The target was an exosporium leader peptide from Bacillaceae, possibly a single domain of it: MVTVKSFSFNEAAIGSFSLPLTLPAGQEFFLTSIIASNIAPGDQLKFDGTIGWSVNAVLPGLAELIIRIRRGSSTGPVVFETSDNLFLSVNLGGSLLGNITTSVNHAEIAQVGTPTSETYFLTARFQNLLNIGTTSIVGPVHFSGTVYGP

The starting binder was a nanobody, numbered here sequentially along its chain: QVQLVESGGGLVQAGGSLRLSCAASGRTFSLKAMGWFRQAQGKEREFVATIFLSQGNTYYTNSVKGRFTISRDDATNTVYLQMNSLKPEDTAIYYCAARRSDSVLGQRSSEKYDYWGQGTQVTVSS

Computed backbone of the complex, before any changes:
Amino acid sequence: MVTVKSFSFNEAAIGSFSLPLTLPAGQEFFLTSIIASNIAPGDQLKFDGTIGWSVNAVLPGLAELIIRIRRGSSTGPVVFETSDNLFLSVNLGGSLLGNITTSVNHAEIAQVGTPTSETYFLTARFQNLLNIGTTSIVGPVHFSGTVYGP
Amino acid sequence: QVQLVESGGGLVQAGGSLRLSCAASGRTFSLKAMGWFRQAQGKEREFVATIFLSQGNTYYTNSVKGRFTISRDDATNTVYLQMNSLKPEDTAIYYCAARRSDSVLGQRSSEKYDYWGQGTQVTVSS
């Protein structure tokens, strides 16, 4: 039987003062972080995240959100990366609006030499598509980390 | 261990300009973002602008976009708010704030800022 040794999360809900937030494409932004506590060598770590995002565009194209989990700092080693996409096509007479909620999951075995706590950082980067328009984090943003021991 | 000192407030007629300054001292290497909030008589403190010190990206509340510009001088640890085309509704105490996080979430929330100045009054007459 595995035991939960630590659980933490952070959230920015839809409608919170932090959201929606327009972010320029091409730059990586730190969204939120969690602290994983009581990590011993060989413990299992599980991370879960949810990011709601949107694109409001004037031309058809592919919009991509790249999501990373980094260890130690907002620029630290990447321990997990994934991406999600919206394809925007135009109909007569309108702007293109796409919304999607992206979920991320990651598990790893702790590679620490001595028991410790560690901060993990959720980051996002919109891929720059020429004339794609406005890219935004609209929420929710939720990030959790769980430490499992024996 | 960070002190913030604002200056540049005062009385100005509508349509005029002011430039606010915020000098940071102490353990300033820990700061990741600096910004401005304002509080009008009888209202809650509201977000005005922020600048992220590493990337230089800036954010503004909608009512000041195009009129206010936040900037910084790395050499002097000073952040500026250039306020143009001032309106009577811009009348408030303006507070400088600084935070140790570079997260883009929470930048508009006053409770997410670690250090605060004492405020400088800006009064815009009609």
């Amino acid at each position: 039987m595995v035991t939960v040794k630590s659980f933490s999360f952070n959230e920015a809900a839809i409608g919170s003062f932090s959201l929606p937030l327009t972010l320029p494409a091409g730059q990586e932004f730190f969204l939120t972080s969690i602290i994983a506590s009581n990590i011993a060598p060989g413990d299992q770590l599980k991370f879960d995240g949810t990011i709601g995002w949107s694109v409001n565009a004037v031309l058809p194209g592919l919009a991509e959100l790249i999501i990373r989990i980094r260890r130690g700092s907002s620029t630290g080693p990447v321990v997990f990366e994934t991406s999600d996409n919206l394809f925007l096509s135009v109909n007569l007479g309108g702007s293109l609006l796409g919304n999607i909620t992206t979920s991320v999951n990651h598990a790893e075995i702790a590679q620490v030499g001595t028991p410790t706590s560690e901060t993990y950082f959720l980051t996002a980067r919109f891929q720059n598509l020429l004339n794609i328009g406005t890219t935004s984090i609209v929420g929710p943003v939720h990030f959790s980390g769980t430490v499992y021991g024996p | 261990q960070v002190q913030l000192v604002e200056s540049g407030g005062g009385l100005v007629q509508a349509g005029g300009s002011l430039r606010l300054s915020c000098a940071a001292s102490g353990r300033t290497f820990s700061l990741k973002a600096m910004g401005w909030f304002r509080q009008a008589q009888g209202k809650e403190r509201e977000f005005v602008a922020t600048i992220f010190l590493s990337q230089g990206n800036t954010y503004y509340t909608n009512s000041v976009k195009g009129r206010f510009t936040i900037s910084r001088d790395d050499a002097t640890n000073t952040v500026y708010l250039q306020m143009n085309s001032l309106k009577p509704e811009d009348t408030a105490i303006y507070y400088c704030a600084a935070r140790r996080s570079d997260s883009v979430l929470g930048q508009r929330s006053s409770e997410k800022y670690d250090y605060w100045g004492q405020g400088t009054q800006v009064t815009v007459s009609s």

The site combined a target loop, from Ser18 to Leu23, with strand residues Phe29, Phe30, Leu31 and Val141 and an outlying Ser74. The binder met this largely hydrophobic surface mainly through CDR3, with Tyr59 contributing from CDR2. All structures and binding effects described here were computed, and none was tested experimentally.

Binding with glutamate in place of Asp102 and isoleucine in place of Gln107, both in CDR3, was predicted to improve greatly. The longer Glu102 kept the hydrogen bond to target Ser74 and also reached Phe30, whereas residue 107 still only grazed target Leu21. CDR2 gained contacts with target Glu28, Phe29 and Thr75. Neither mutation was isolated, and both were carried forward.

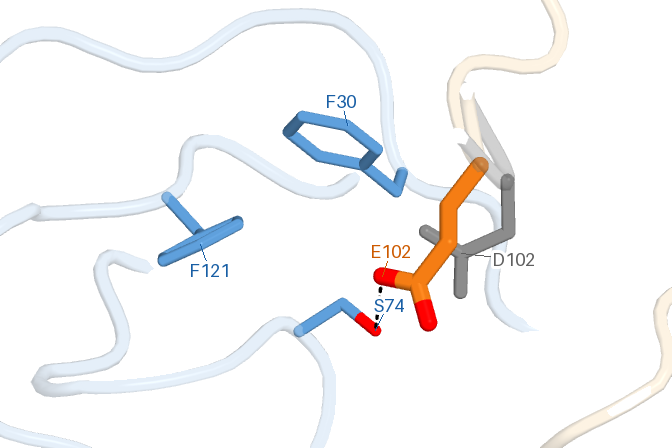
Glutamate (orange) in place of Asp102 (gray), with target Phe30, Ser74 and Phe121 (blue). Each close-up shows one of several predicted models, with close polar atoms joined by dashes; the text goes by what most predictions agree on, which may be fewer bonds.

With leucine in place of Phe52, isoleucine in place of Ser103 and tryptophan in place of Arg108, the running best was expected to remain much the better binder. No reliable pose emerged. Phe52 had touched target Phe29, and Arg108 target Leu21. Ser103 had hydrogen-bonded to the backbone of target Leu31, which an isoleucine side chain cannot do, although any of the mutations could have been responsible.

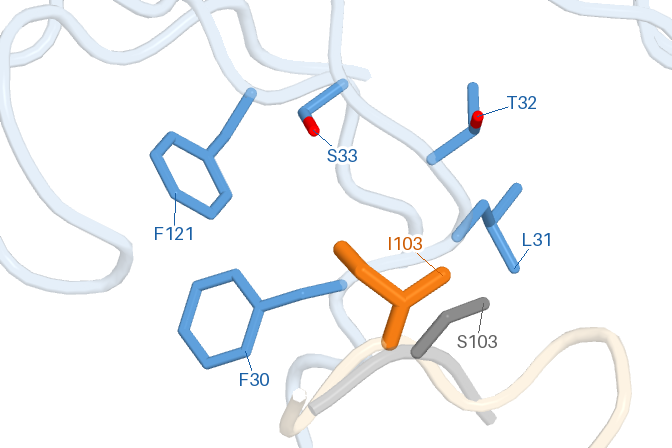
Isoleucine in place of Ser103, with target Phe30, Leu31, Thr32 and Ser33.

Carrying tryptophan in place of Leu105 and glutamine in place of Gly106, the binder was predicted to be far weaker. Leu105 had rested against target Leu31 and Val141, with Gly106 close to Ser18. The variant could not be placed with confidence, perhaps because the added bulk crowded this part of CDR3.

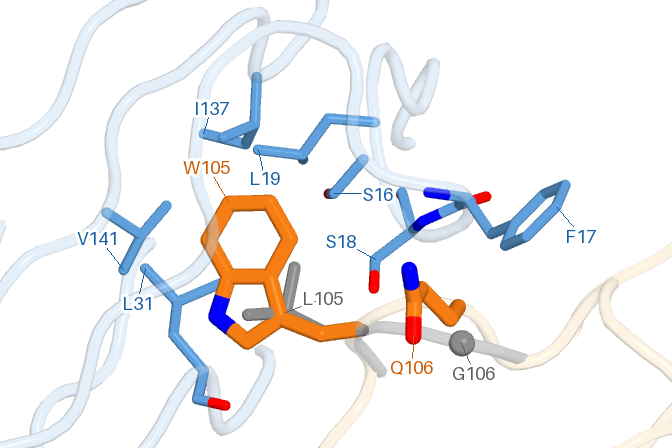
Tryptophan and glutamine in place of Leu105 and Gly106, laid onto the earlier pose, near target Ser18, Leu31 and Val141.

Modelled binding with isoleucine alone in place of Leu105 worsened sharply, and the pose became uncertain. Isoleucine matches leucine in size and hydrophobicity but branches nearer the backbone, so the fit against target Leu31 and Val141 appeared to depend on shape.

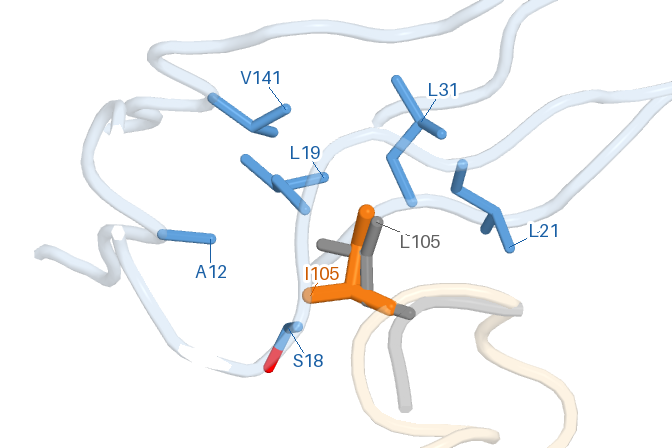
Isoleucine in place of Leu105, with target Ala12, Leu19, Leu31 and Val141.

Asparagine in place of Leu105, with arginine in place of Gly106, left the running best far ahead in predicted binding. No dependable complex was obtained. A polar amide would suit target Leu31 and Val141 poorly, and arginine might not fit beside Ser18, but these effects were not separated.

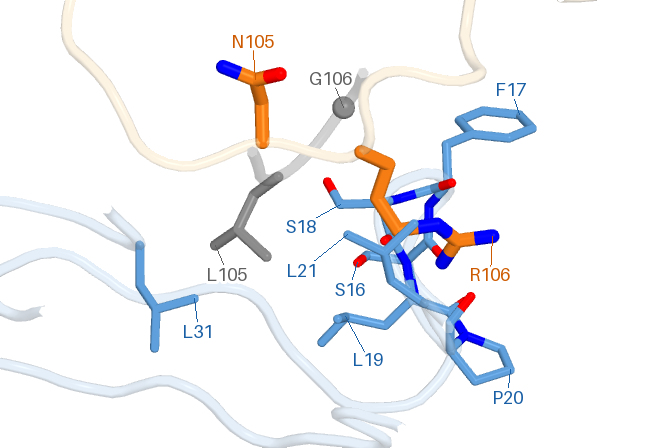
Asparagine and arginine in place of Leu105 and Gly106, laid onto the earlier pose, near target Ser18, Leu21 and Leu31.

Carrying glycine in place of Gln55, aspartate in place of Glu102 and glycine in place of Val104, the binder was expected to be much weaker. Its placement was unresolved. The mutations removed or shortened side chains that had met target Thr75, Phe30 and, in the case of Val104, the hydrophobic cluster of Leu21, Leu23 and Phe29. Glycine could also have loosened the backbone hydrogen bonding between residue 104 and target Phe30.

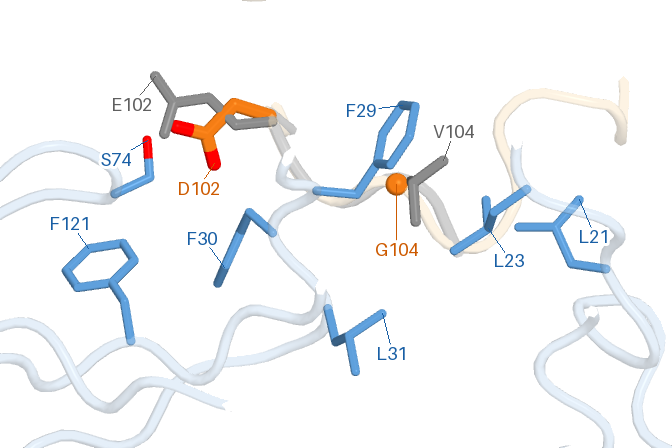
Glycine in place of Val104 and aspartate in place of Glu102, laid onto the earlier pose, near target Leu21, Phe29, Phe30 and Ser74.

Binding with lysine in place of Tyr59 was predicted to deteriorate severely, with no convincing pose. The tyrosine had lain against target Leu21 and Pro24 and hydrogen-bonded to the Thr22 backbone. A flexible, charged chain was presumably a poor substitute for a ring on this nonpolar loop.

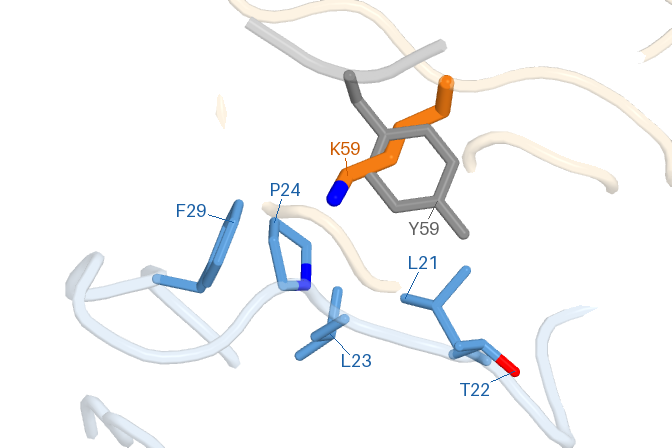
Lysine in place of Tyr59, with target Leu21, Thr22, Leu23 and Pro24.

With tyrosine in place of Arg108, the running best was outperformed in predicted binding. Arginine had contacted only target Leu21, while tyrosine also lay against Thr22 and hydrogen-bonded to its backbone, a plausible benefit of a ring with a polar tip. Binder Tyr59 lost its own bond to Thr22 and its contact with Leu21, and Phe52 left target Phe29. However, Ser103 gained a bond to the target Phe30 backbone, and Leu105 reached Ala12 and Ser18. Tyr108 was retained.

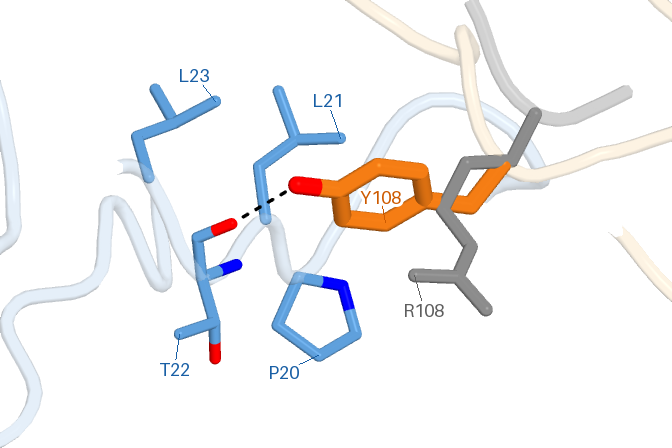
Tyrosine in place of Arg108, with target Pro20, Leu21, Thr22 and Leu23.

Carrying phenylalanine in place of Leu105, the binder was predicted to be far weaker than the new running best. Leucine had by then nestled among target Ala12, Ser18, Leu19 and Leu31. The variant had no trustworthy pose, suggesting again that this recess selected for shape as well as hydrophobicity.

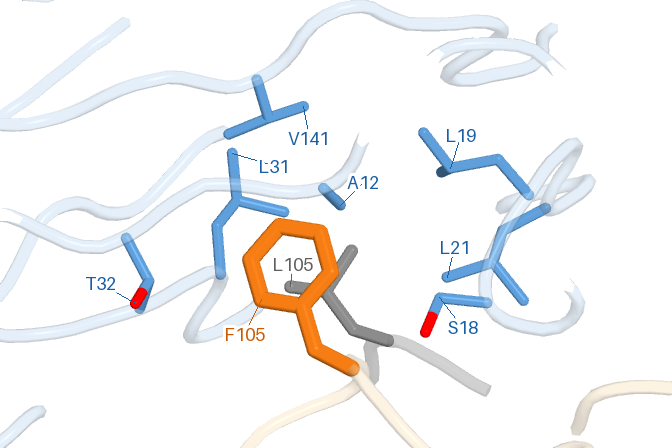
Phenylalanine in place of Leu105, with target Ala12, Ser18, Leu19 and Leu31.

Computed binding with aspartate in place of Ile107 and arginine in place of Tyr108 fell steeply, and the complex was no longer well defined. Restoring arginine gave up the tyrosine that had bonded to target Thr22. Since earlier designs had accommodated Arg108, the negative charge introduced near target Leu21 and Leu23 may have added to the loss.

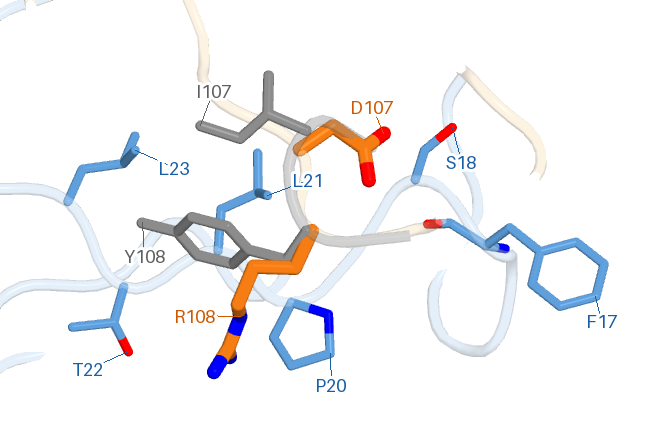
Aspartate and arginine in place of Ile107 and Tyr108, laid onto the earlier pose, near target Leu21, Thr22 and Leu23.

Serine in place of Gly106 left the running best much the stronger predicted binder. Glycine had formed a backbone-to-backbone hydrogen bond with target Ser18, and even this small addition left the pose in doubt. The position may have required either close approach or a backbone conformation favored by glycine.

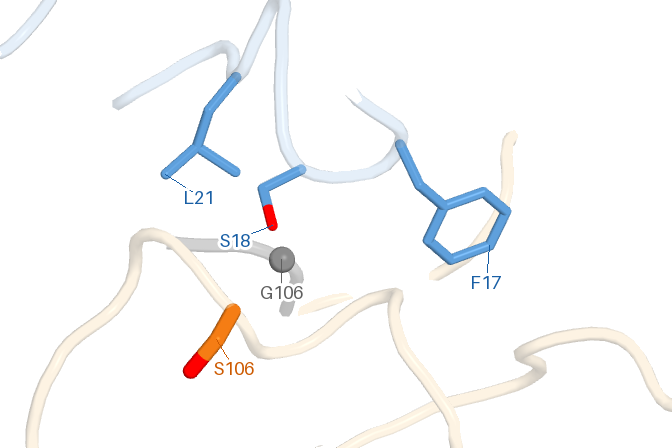
Serine in place of Gly106, with target Phe17, Ser18 and Leu21.

Carrying aspartate in place of Ser103 and phenylalanine in place of Leu105, the binder was expected to be far weaker, and it could not be reliably positioned. Aspartate lacks the hydroxyl with which serine could bond to the backbone of target Phe30 and Leu31. Phe105 had already had the same effect alone, however, so the cost of Asp103 remained unknown.

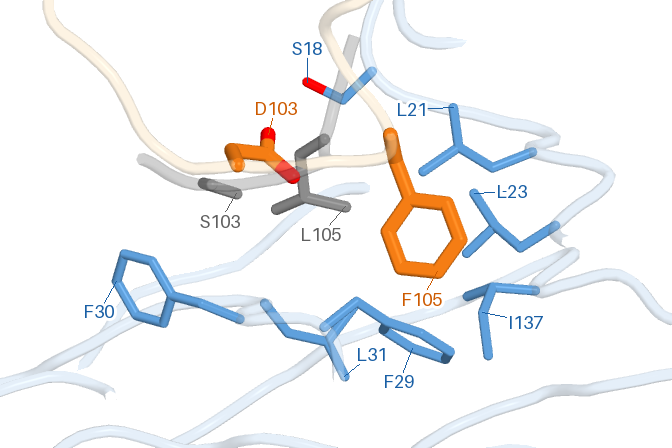
Aspartate and phenylalanine in place of Ser103 and Leu105, laid onto the earlier pose, near target Ser18, Phe30 and Leu31.

Binding with phenylalanine in place of Tyr59 was predicted to worsen. The ring moved from target Leu23 and Pro24 to Leu21 and Leu23. Despite new hydrophobic contacts elsewhere, binder Gln55 lost target Thr75, and Asn57 lost Gln27 and Glu28. The hydroxyl may have helped to seat CDR2, although it had made no hydrogen bond to the target in the running best.

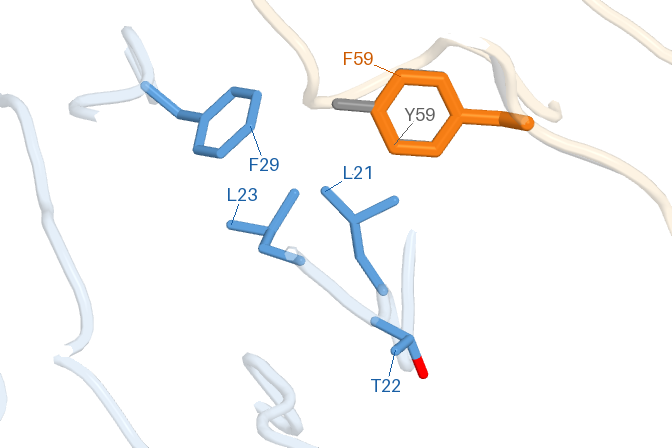
Phenylalanine in place of Tyr59, with the old binder laid onto the new pose, near target Leu21, Leu23 and Phe29.

With glycine in place of Ser54, methionine in place of Ile107 and glycine in place of Lys112, the running best was surpassed in modelled binding. Residue 54 made no steady target contact before or after, residue 107 still only brushed target Leu21 and Leu23, and residue 112 lost most of its contact with target Phe17. These contacts did not explain the gain, and the mutations were carried forward together.

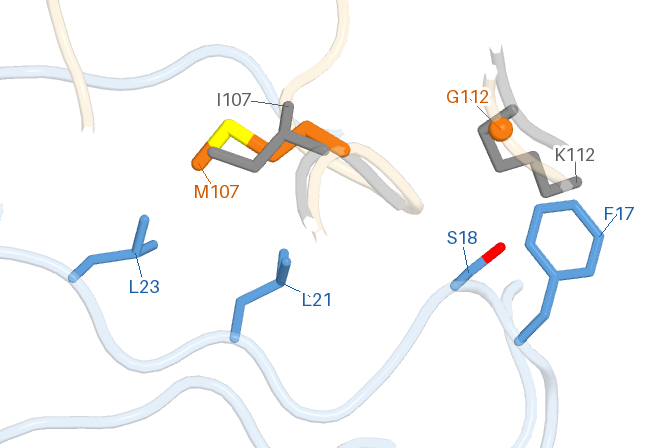
Glycine in place of Lys112 and methionine in place of Ile107, with target Phe17, Ser18, Leu21 and Leu23.

Carrying arginine in place of Tyr59, the binder was predicted to be much weaker. In the updated running best, tyrosine had covered target Leu23 and Pro24 and hydrogen-bonded to Gln27. Arginine kept only Pro24, and binder Ser103 lost its bond to target Phe30. As with lysine, a charged chain seemed unable to stand in for the ring.

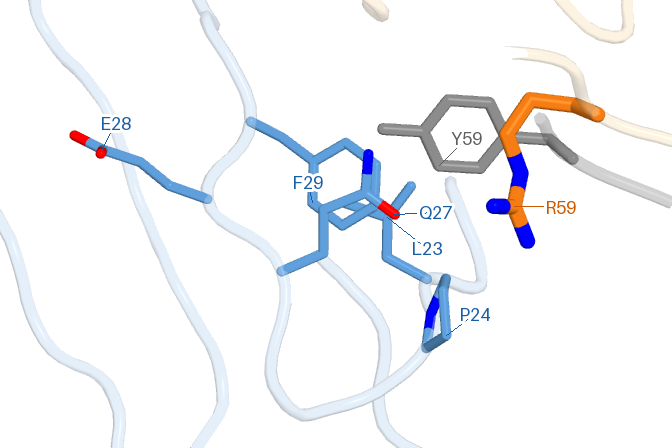
Arginine in place of Tyr59, with target Leu23, Pro24 and Gln27.

Binding with tyrosine in place of Asn57 and tryptophan in place of Met107 was expected to worsen greatly. Tyr57 still touched target Gln27, and Trp107 made fuller contact with target Leu21. Yet binder Tyr59 exchanged Leu23 for Phe29, Ser103 lost its bond to Phe30, and Leu105 left Leu19. One or both larger rings may have displaced these neighbors.

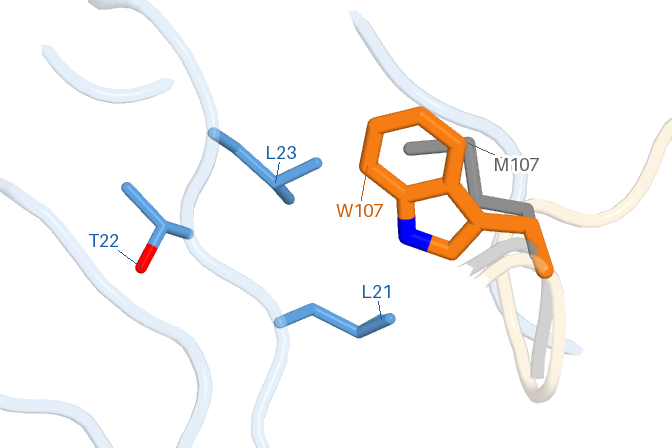
Tryptophan in place of Met107, with target Leu21, Thr22 and Leu23.

Aspartate in place of Gly106 left the running best far superior in predicted binding. Asp106 hydrogen-bonded to target Ser18 through both backbone and side chain, and binder Gln55 and Asn57 gained bonds to target Gln27. However, Ser103 lost its bond to target Phe30, and Tyr59 left Pro24. The additional hydrogen bonds apparently did not offset the cost of accommodating a side chain here.

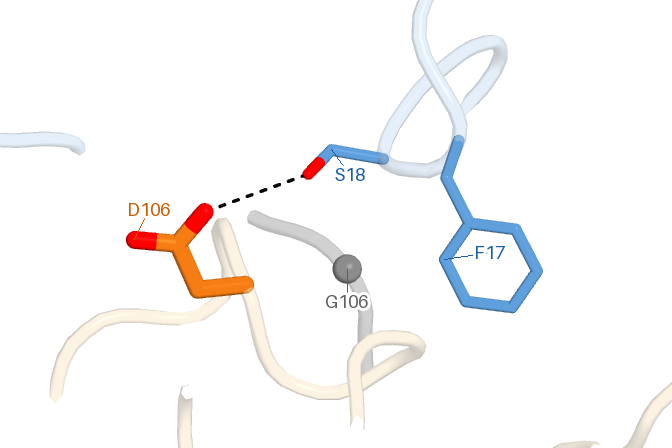
Aspartate in place of Gly106, with target Phe17 and Ser18.

The best design overall carried Gly54, Glu102, Met107, Tyr108 and Gly112. Its interface was modelled with confidence, and it was predicted to bind far better than the starting nanobody. Its sequence was: QVQLVESGGGLVQAGGSLRLSCAASGRTFSLKAMGWFRQAQGKEREFVATIFLGQGNTYYTNSVKGRFTISRDDATNTVYLQMNSLKPEDTAIYYCAARRSESVLGMYSSEGYDYWGQGTQVTVSS

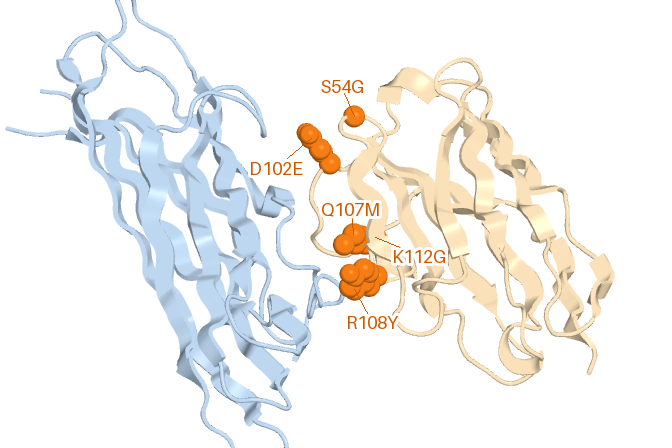
The final complex, with the target in pale blue, the binder in pale orange and side chains that differ from the start as orange spheres.

The predictions favored a closely fitted CDR3 that combined backbone hydrogen bonding with hydrophobic contact. The clearest preferences were for leucine at binder position 105, among target Ala12, Ser18, Leu19 and Leu31, and glycine at 106, against Ser18. Tyrosine was favored over arginine at 108, where it met target Leu21 and Thr22, and over every alternative tried at 59, beside Leu23, Pro24 and Gln27. Mutations made only in combination gave more tentative support for a long acidic residue at 102, reaching target Phe30 and Ser74, a small hydroxyl at 103, bonding to the Phe30 and Leu31 backbone, and valine at 104, against Leu21 and Phe29. Binder Gln55, Asn57, Ser109 and Glu111 completed the rim at target Thr75, Gln27 and Phe17. The predictions argued against reshaping Leu105, adding a side chain at 106 or placing a positive charge at 59, and less certainly against charge or great bulk at 107. New contacts were not in themselves enough when the established fit was disturbed.